The target was a putative transcriptional regulator of the MerR family, from Bacillota.

Target sequence: MLVVRISDREPVYAIGIVAEMLEIHPRTLRIYEECGLIRPARTRGNIRLYSQADLELIQRVRYLTQVKGVNLAGVRIILQLEEILGPVITGSHEKQEREQGRGSSGANNNSSGGVK

Starting minibinder sequence: PSKEEIFREYRRLRRLYSRRFPRAFRVLDDLANFIKEQIAIYGETEDAQFFLNFMYGILQRIKESAKQ

Computed backbone of the complex, before any changes:
């Protein structure tokens, strides 16, 4: 029996563990998959398994949606271009310095208008 | 760069390089339309500026790739 090493791409985490680790609802993870933003591996029993690389991608999707206020269509476009051309947006793990999702025009009741 | 300069550069590079980078410009066209829609609905917000800056970065990456 040879020594087995776990890589960042090896699928090891079930959806419930990922949801707990990242404090994200399992339904949100399923929506990300359905929208084509993540592609976890599946076991023989059709159970989702996530790798460490998948966790990092999930955190990038969350950063773009929750910090930058990007809807999922915008996130998909960003990820598609970065897959083709390499990373462009830095700081997906950097400190958040301002509220996101605030519309500066008078057209909305975004989070700064009384609900955050 | 201003919004006008970024869209001018997008149109210029699209004319020059869309056949060399067809997958990238297919998605870039979606991005350009998405940005125009965001600006039309919400104005030139910080969110719109984020996408403009992102598009500019992509355009620079394509220009660098075309030099290789």
């Amino acid at each position: 029996m040879l020594v087995v090493r776990i890589s960042d791409r090896e699928p090891v985490y079930a959806i419930g563990i990922v949801a707990e680790m990242l404090e994200i609802h399992p339904r949100t993870l399923r929506i990300y998959e359905e929208c084509g933003l993540i592609r976890p591996a599946r076991t023989r029993g059709n159970i989702r398994l996530y790798s460490q690389a998948d966790l990092e991608l999930i955190q990038r999707v969350r950063y773009l949606t929750q910090v930058k206020g990007v809807n999922l269509a915008g996130v998909r476009i960003i990820l598609q271009l970065e897959e083709i051309l390499g990373p462009v947006i830095t700081g997906s793990h950097e400190k958040q310095e301002r509220e996101q999702g605030r519309g500066s025009s008078g057209a909305n009741n975004n989070s700064s208008g009384g609900v955050k | 760069p201003s919004k006008e300069e970024i869209f001018r550069e997008y149109r210029r590079l699209r004319r020059l390089y869309s056949r060399r980078f067809p997958r990238a410009f297919r998605v870039l066209d979606d991005l350009a339309n998405f940005i125009k829609e965001q600006i039309a609905i919400y104005g030139e917000t910080e969110d719109a500026q984020f996408f403009l800056n992102f598009m500019y970065g992509i355009l620079q990456r394509i220009k660098e790739s075309a030099k290789q």

All structures and outcomes described here were computed by a prediction model rather than measured, and real binding may differ.

## Candidate 1: F50Y/F54V

The changes F50Y/F54V were made to the binder, and the predicted outcome was a steep decline in binding. In the binder's helix 3, F50 had rested against target L64, K68 and I89, and F54 against target I78, L81, E82, V88 and I89. The candidate could not be placed reliably on the target. The added hydroxyl, the lost ring or both may have spoiled this largely hydrophobic fit. The starting design remained the parent sequence.

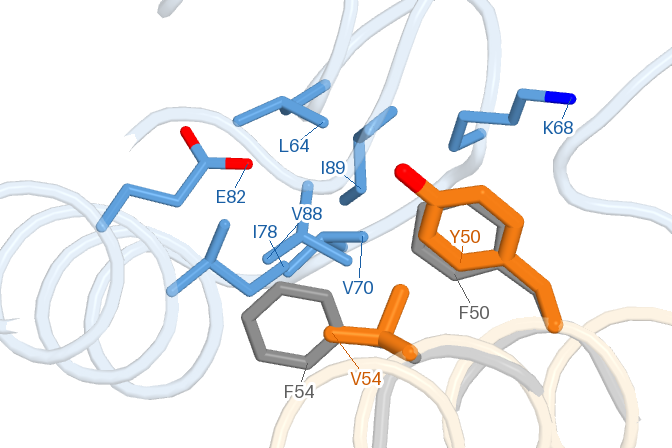
F50Y/F54V laid onto the earlier pose near target L64, K68, I78 and V88, with old side chains gray, new ones orange and target residues blue. Here and below, any dashes link polar atoms that lie close in one sampled model; some don't hold up in repeat predictions, and the text doesn't count them.

## Candidate 2: L31Q

The expected effect of L31Q on affinity was strongly detrimental. L31, in helix 2, had packed against target I77 and L81, and with glutamine no dependable binding arrangement emerged. A polar amide probably could not make up for the water it would shed between these aliphatic side chains.

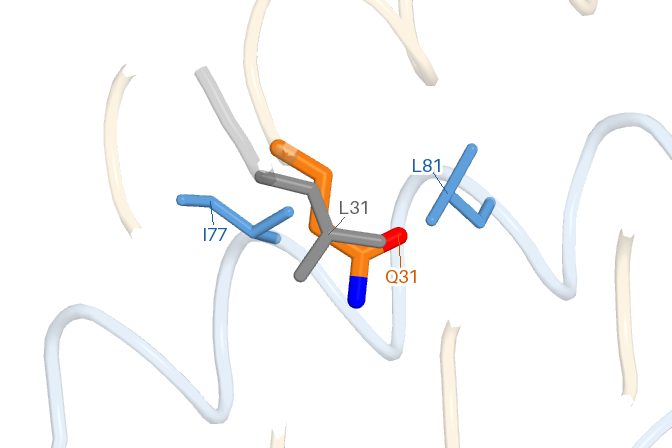
L31Q beside target I77 and L81.

## Candidate 3: F34Y

Once F34Y was made, the binder was predicted to bind the target better. F34, in helix 2, had touched target N71, G74 and I77. Tyrosine stayed against I77 and formed a hydrogen bond to N71. The gain plausibly came from keeping an aromatic ring while offering a hydroxyl to the target's amide. This candidate became the parent sequence.

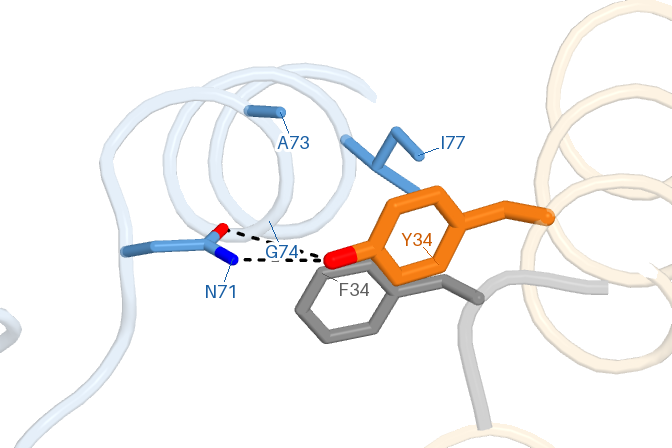
F34Y with target N71, A73, G74 and I77.

## Candidate 4: V27F

The modelled outcome of V27F for engagement of the target was a loss. The compact valine in helix 2 had sat against target Q80 and L81, whereas phenylalanine left the binder's placement uncertain. The ring may have been too bulky for this site, and the change was dropped.

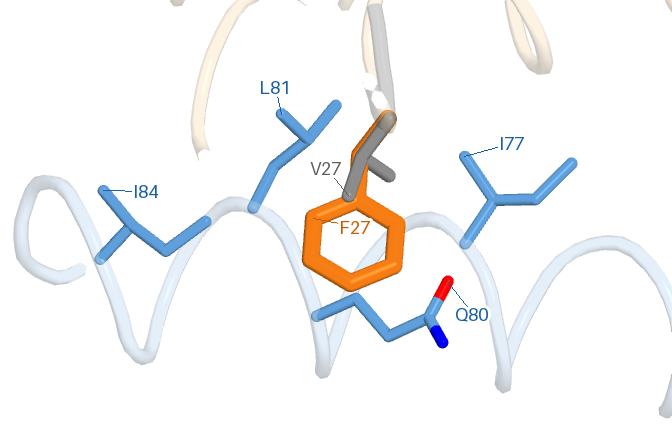
V27F laid onto the earlier pose near target I77, Q80, L81 and I84.

## Candidate 5: A24R

In the prediction, the A24R variant looked like a worse binder than the parent sequence. A24, in helix 2, had only grazed target L81, I84 and L85. Arginine made fuller contact with I84 and L85, but binder I62 lost its own contact with target L85. The longer side chain may have gained its packing at a neighbour's expense.

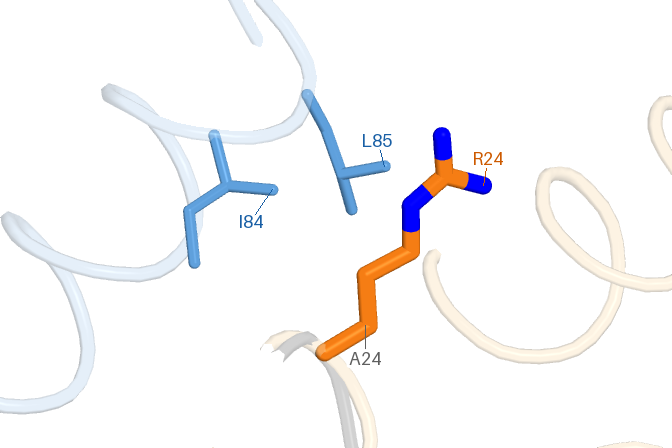
A24R near target I84 and L85, with the old binder laid onto the new pose.

## Candidate 6: R61E

With R61E applied, binding was expected to be greatly reduced. R61, in helix 3, had hydrogen-bonded to the target backbone at L85, G86 and P87 while leaning on L85. The glutamate variant gave no convincing complex. Arginine can donate hydrogen bonds to backbone carbonyls and a carboxylate cannot, which probably accounted for the loss.

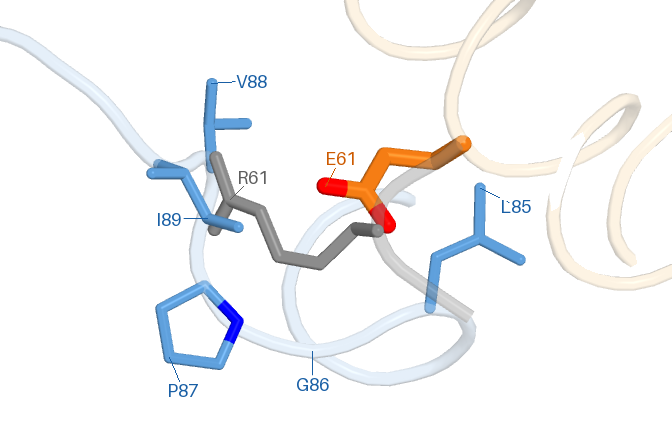
R61E beside target L85, G86, P87, V88 and I89.

## Candidate 7: R23L

The binder received the change R23L, and computed binding declined. R23, in helix 2, had lain against target I84, which leucine scarcely reached. Although leucine is more hydrophobic, the length of arginine seemed to matter more here. The parent sequence kept R23.

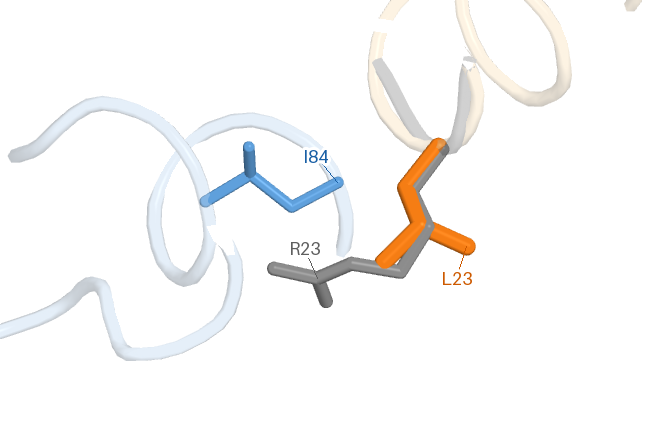
R23L near target I84, with the old binder laid onto the new pose.

## Candidate 8: F54W

The predicted effect of F54W on affinity was severely detrimental. F54 had been surrounded by target I78, L81, E82, V88 and I89, and with tryptophan the binder found no well-defined position. The larger indole probably overfilled the site. The earlier loss with valine was also consistent with a need for phenylalanine's size, although F50Y had accompanied that change.

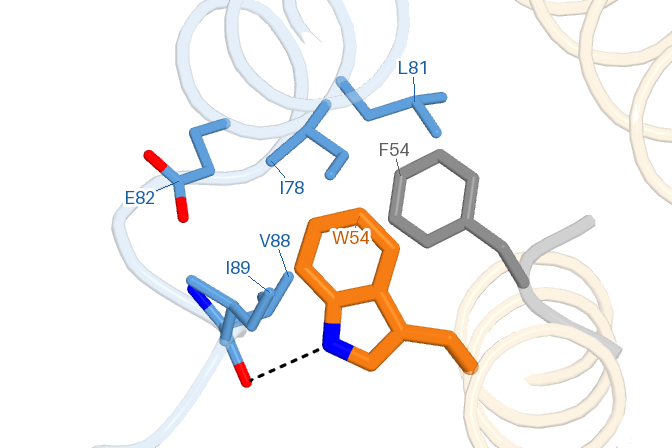
F54W among target I78, L81, E82, V88 and I89.

## Candidate 9: F51R

When F51R was made, the binder was expected to bind far worse. F51, in helix 3, had covered target V70, G74 and I78, and the arginine variant had no trustworthy placement. The likely cost was burying a charge against a nonpolar patch.

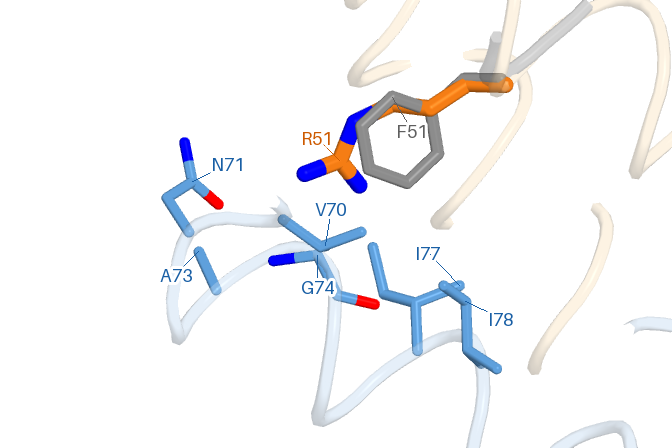
F51R laid onto the earlier pose near target V70, G74 and I78.

## Candidate 10: D47A

The computed outcome of D47A for engagement of the target was an improvement. D47, in helix 3, had made no consistent contact, and alanine only brushed target K68 and G69. Such light contact did not readily explain the gain. Removing a carboxylate from the edge of the interface may have helped, as may alanine's preference for helices. D47A joined F34Y in the parent sequence.

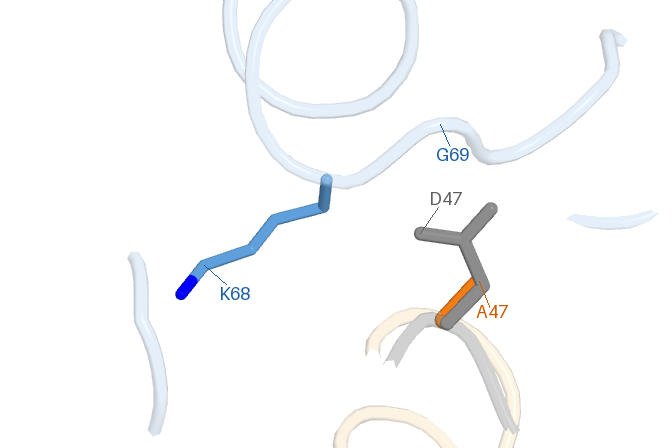
D47A near target K68 and G69, with the old binder laid onto the new pose.

## Candidate 11: F50Q

As modelled, the F50Q variant looked like a much worse binder than the parent sequence. There, F50 had contacted target L64, K68, V70 and I78, but glutamine left the complex poorly defined. A flexible polar side chain was probably a weak substitute for a ring lying across aliphatic residues and the hydrocarbon stem of a lysine.

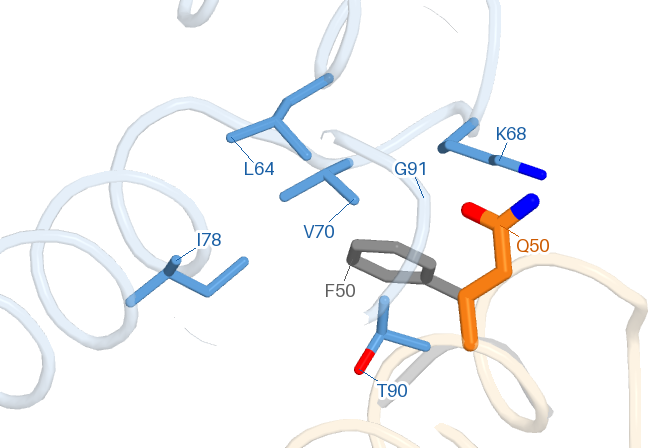
F50Q laid onto the earlier pose near target L64, K68, V70 and I78.

## Candidate 12: A24V/V27A

With A24V/V27A applied, predicted binding was reduced. V24 pressed against target I84 and L85, which alanine had hardly touched, while A27 kept target L81 but lost Q80. Elsewhere, binder R61 lost its hydrogen bond to the backbone of target G86, and binder I62 came away from target L85. The I62 loss echoed A24R and suggested crowding at position 24, but either change could have caused the decline.

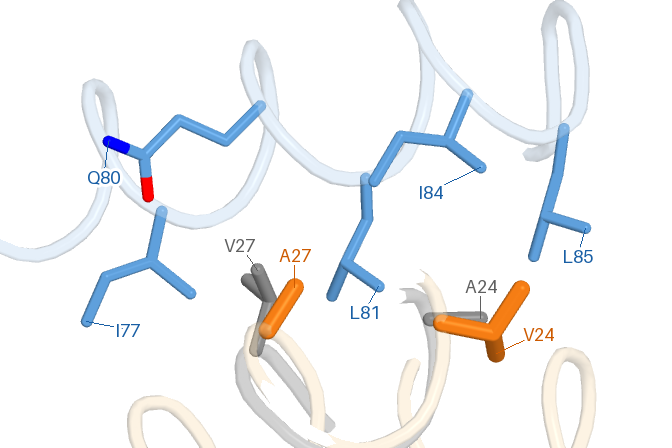
A24V/V27A with target I77, Q80, L81, I84 and L85.

## Candidate 13: F50I

The change F50I was made, and the expected outcome was a large decline in binding. Where phenylalanine had spanned target L64, K68, V70 and I78, isoleucine yielded no credible bound structure. Hydrophobicity alone was apparently not enough, perhaps because a shorter, branched side chain lacked the reach and flat face of the ring.

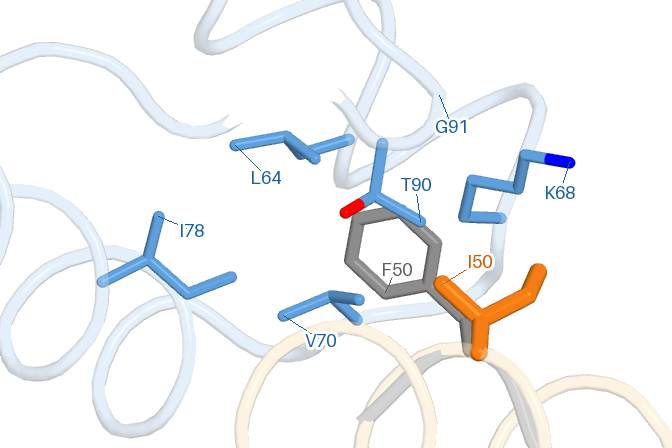
F50I laid onto the earlier pose beside target L64, K68, V70 and I78.

## Candidate 14: I58W

The modelled effect of I58W on affinity was highly detrimental. I58, in helix 3, had nestled among target L81, L85 and V88, and the tryptophan variant could not be positioned with confidence. As at position 54, an indole probably needed more room than the site offered. The parent sequence was unchanged.

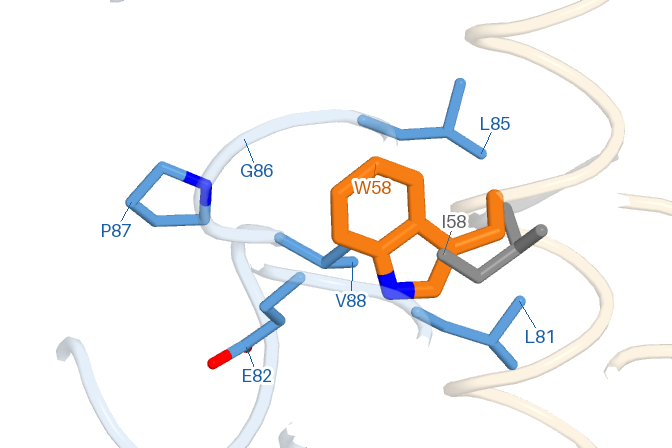
I58W laid onto the earlier pose near target L81, L85 and V88.

## Candidate 15: F51V/S65K

Once F51V/S65K was introduced, the binder was predicted to bind far better. F51 had touched target V70, G74 and I78, whereas valine touched only V70. Farther along helix 3, S65 had lacked a steady partner, whereas lysine lay against target L85, presumably through its methylene groups. Binder A47 also settled onto target G69.

The smaller residue at 51 may have let the helix sit closer, or the lysine may have usefully extended the interface. Neither change was tried alone, so the credit could not be assigned. Both entered the parent sequence.

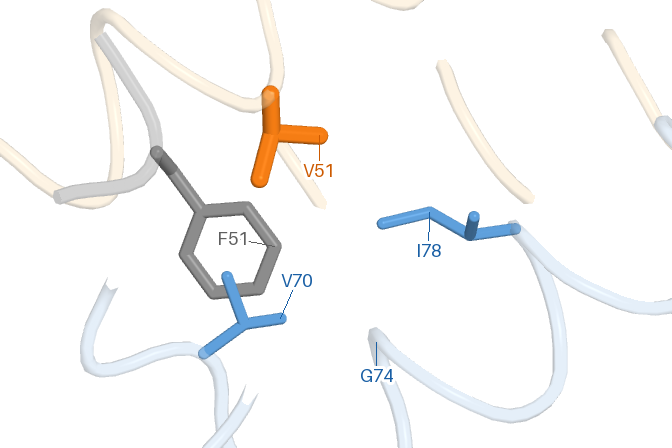
F51V with target V70, G74 and I78.

## Candidate 16: A24L/F50Q

The expected outcome of A24L/F50Q for engagement of the target was a loss. A24 had contacted target L85, and leucine added I84. Q50 touched and hydrogen-bonded to target K68 but gave up the ring's contacts with target L64, V70 and I89. Binder D30 gained contact with target I77. However, binder F54 lost target I89, binder R61 lost its bond to target G86, and binder I62 again lost target L85.

The new hydrogen bond apparently did not offset the lost packing, though the two changes could not be separated. The decline was milder than for F50Q alone, but the parent sequence also differed, so this was no evidence that A24L helped.

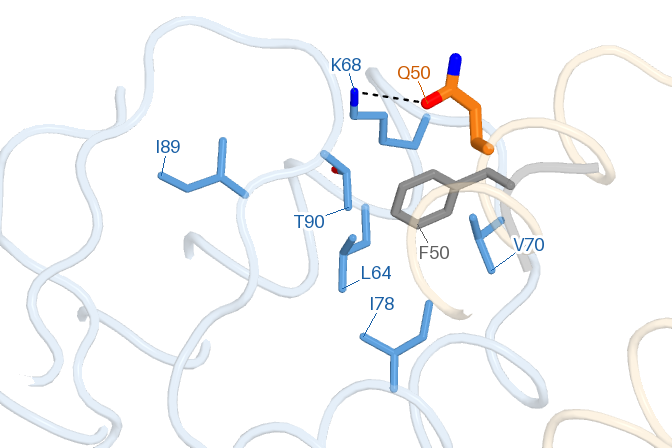
F50Q with target L64, K68, V70, I78 and I89.

## Candidate 17: Y34F/I62K

The Y34F/I62K variant looked, by prediction, like a far worse binder than the parent sequence. Y34 had hydrogen-bonded to target N71 and rested against N71, A73, G74 and I77, while I62, in helix 3, had contacted target L85. No reliable complex was obtained after the changes. Y34F removed the hydroxyl favored earlier, and I62K put a charge beside a leucine, so both may have contributed.

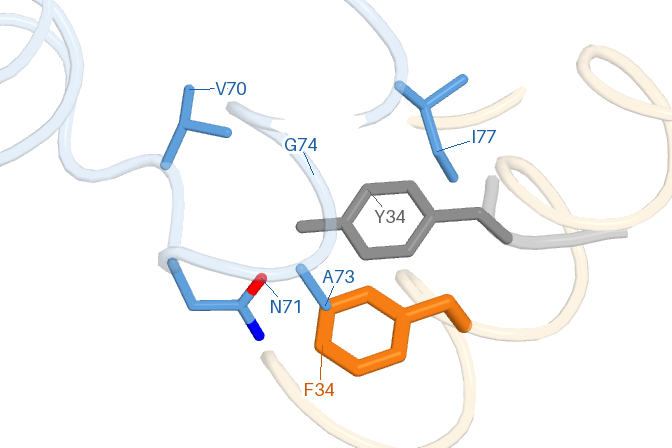
Y34F laid onto the earlier pose near target N71, A73, G74 and I77.

## Candidate 18: L28Y

With L28Y applied, binding was expected to be roughly maintained. Tyrosine contacted target L81 from helix 2, as leucine had, and binder D30 picked up target I77. The position seemed to have room for a larger side chain without profiting from it, and the parent sequence kept L28.

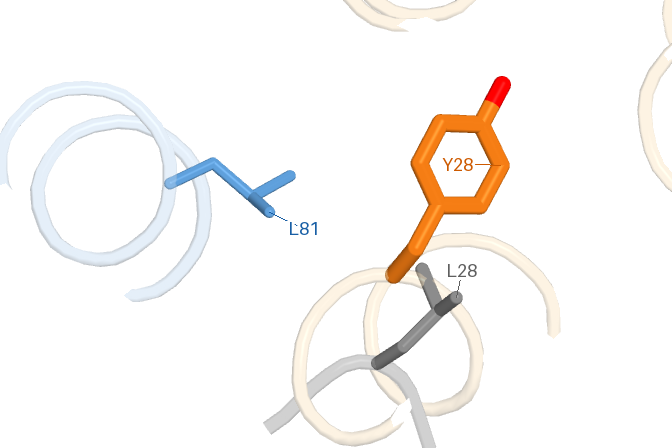
L28Y beside target L81.

## The final design

The best design overall was candidate 15, which carried F34Y/D47A/F51V/S65K. It was predicted to bind far better than the starting design, and its interface was modelled with confidence.

Final sequence: PSKEEIFREYRRLRRLYSRRFPRAFRVLDDLANYIKEQIAIYGETEAAQFVLNFMYGILQRIKEKAKQ

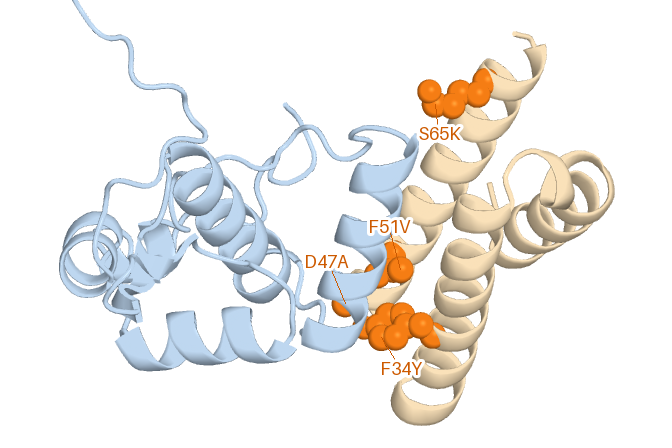
The whole final complex, with the target pale blue, the binder pale orange and the side chains changed by F34Y/D47A/F51V/S65K as orange spheres.

## What the target wanted from a binder

The predictions favored a closely fitted hydrophobic face on binder helices 2 and 3. V27, L31, F54 and I58 gathered around target L81, while F50 covered target L64, K68, V70 and I89. Phenylalanine was the best residue tried at 50 and 54, and moderately sized aliphatic side chains suited 27, 31 and 58. Position 28 accepted leucine or tyrosine.

Around this core, the favored binder offered hydrogen bonds from Y34 to target N71 and from R61 to the target backbone at L85 to P87. It kept a long arginine at 23, alanine at 24 and 47, and isoleucine at 62. Valine at 51 and lysine at 65 were supported only as a pair.

The predictions argued against bulky rings at binder positions 27 and 58, tryptophan at 54, glutamine at 31 or 50, isoleucine at 50, arginine at 51 and charge reversal at 61. Every candidate that enlarged position 24 also fared worse, although only A24R was tried alone. Overall, they favored nonpolar side chains sized to their sites, with hydrogen-bond donors placed where the target offered a partner.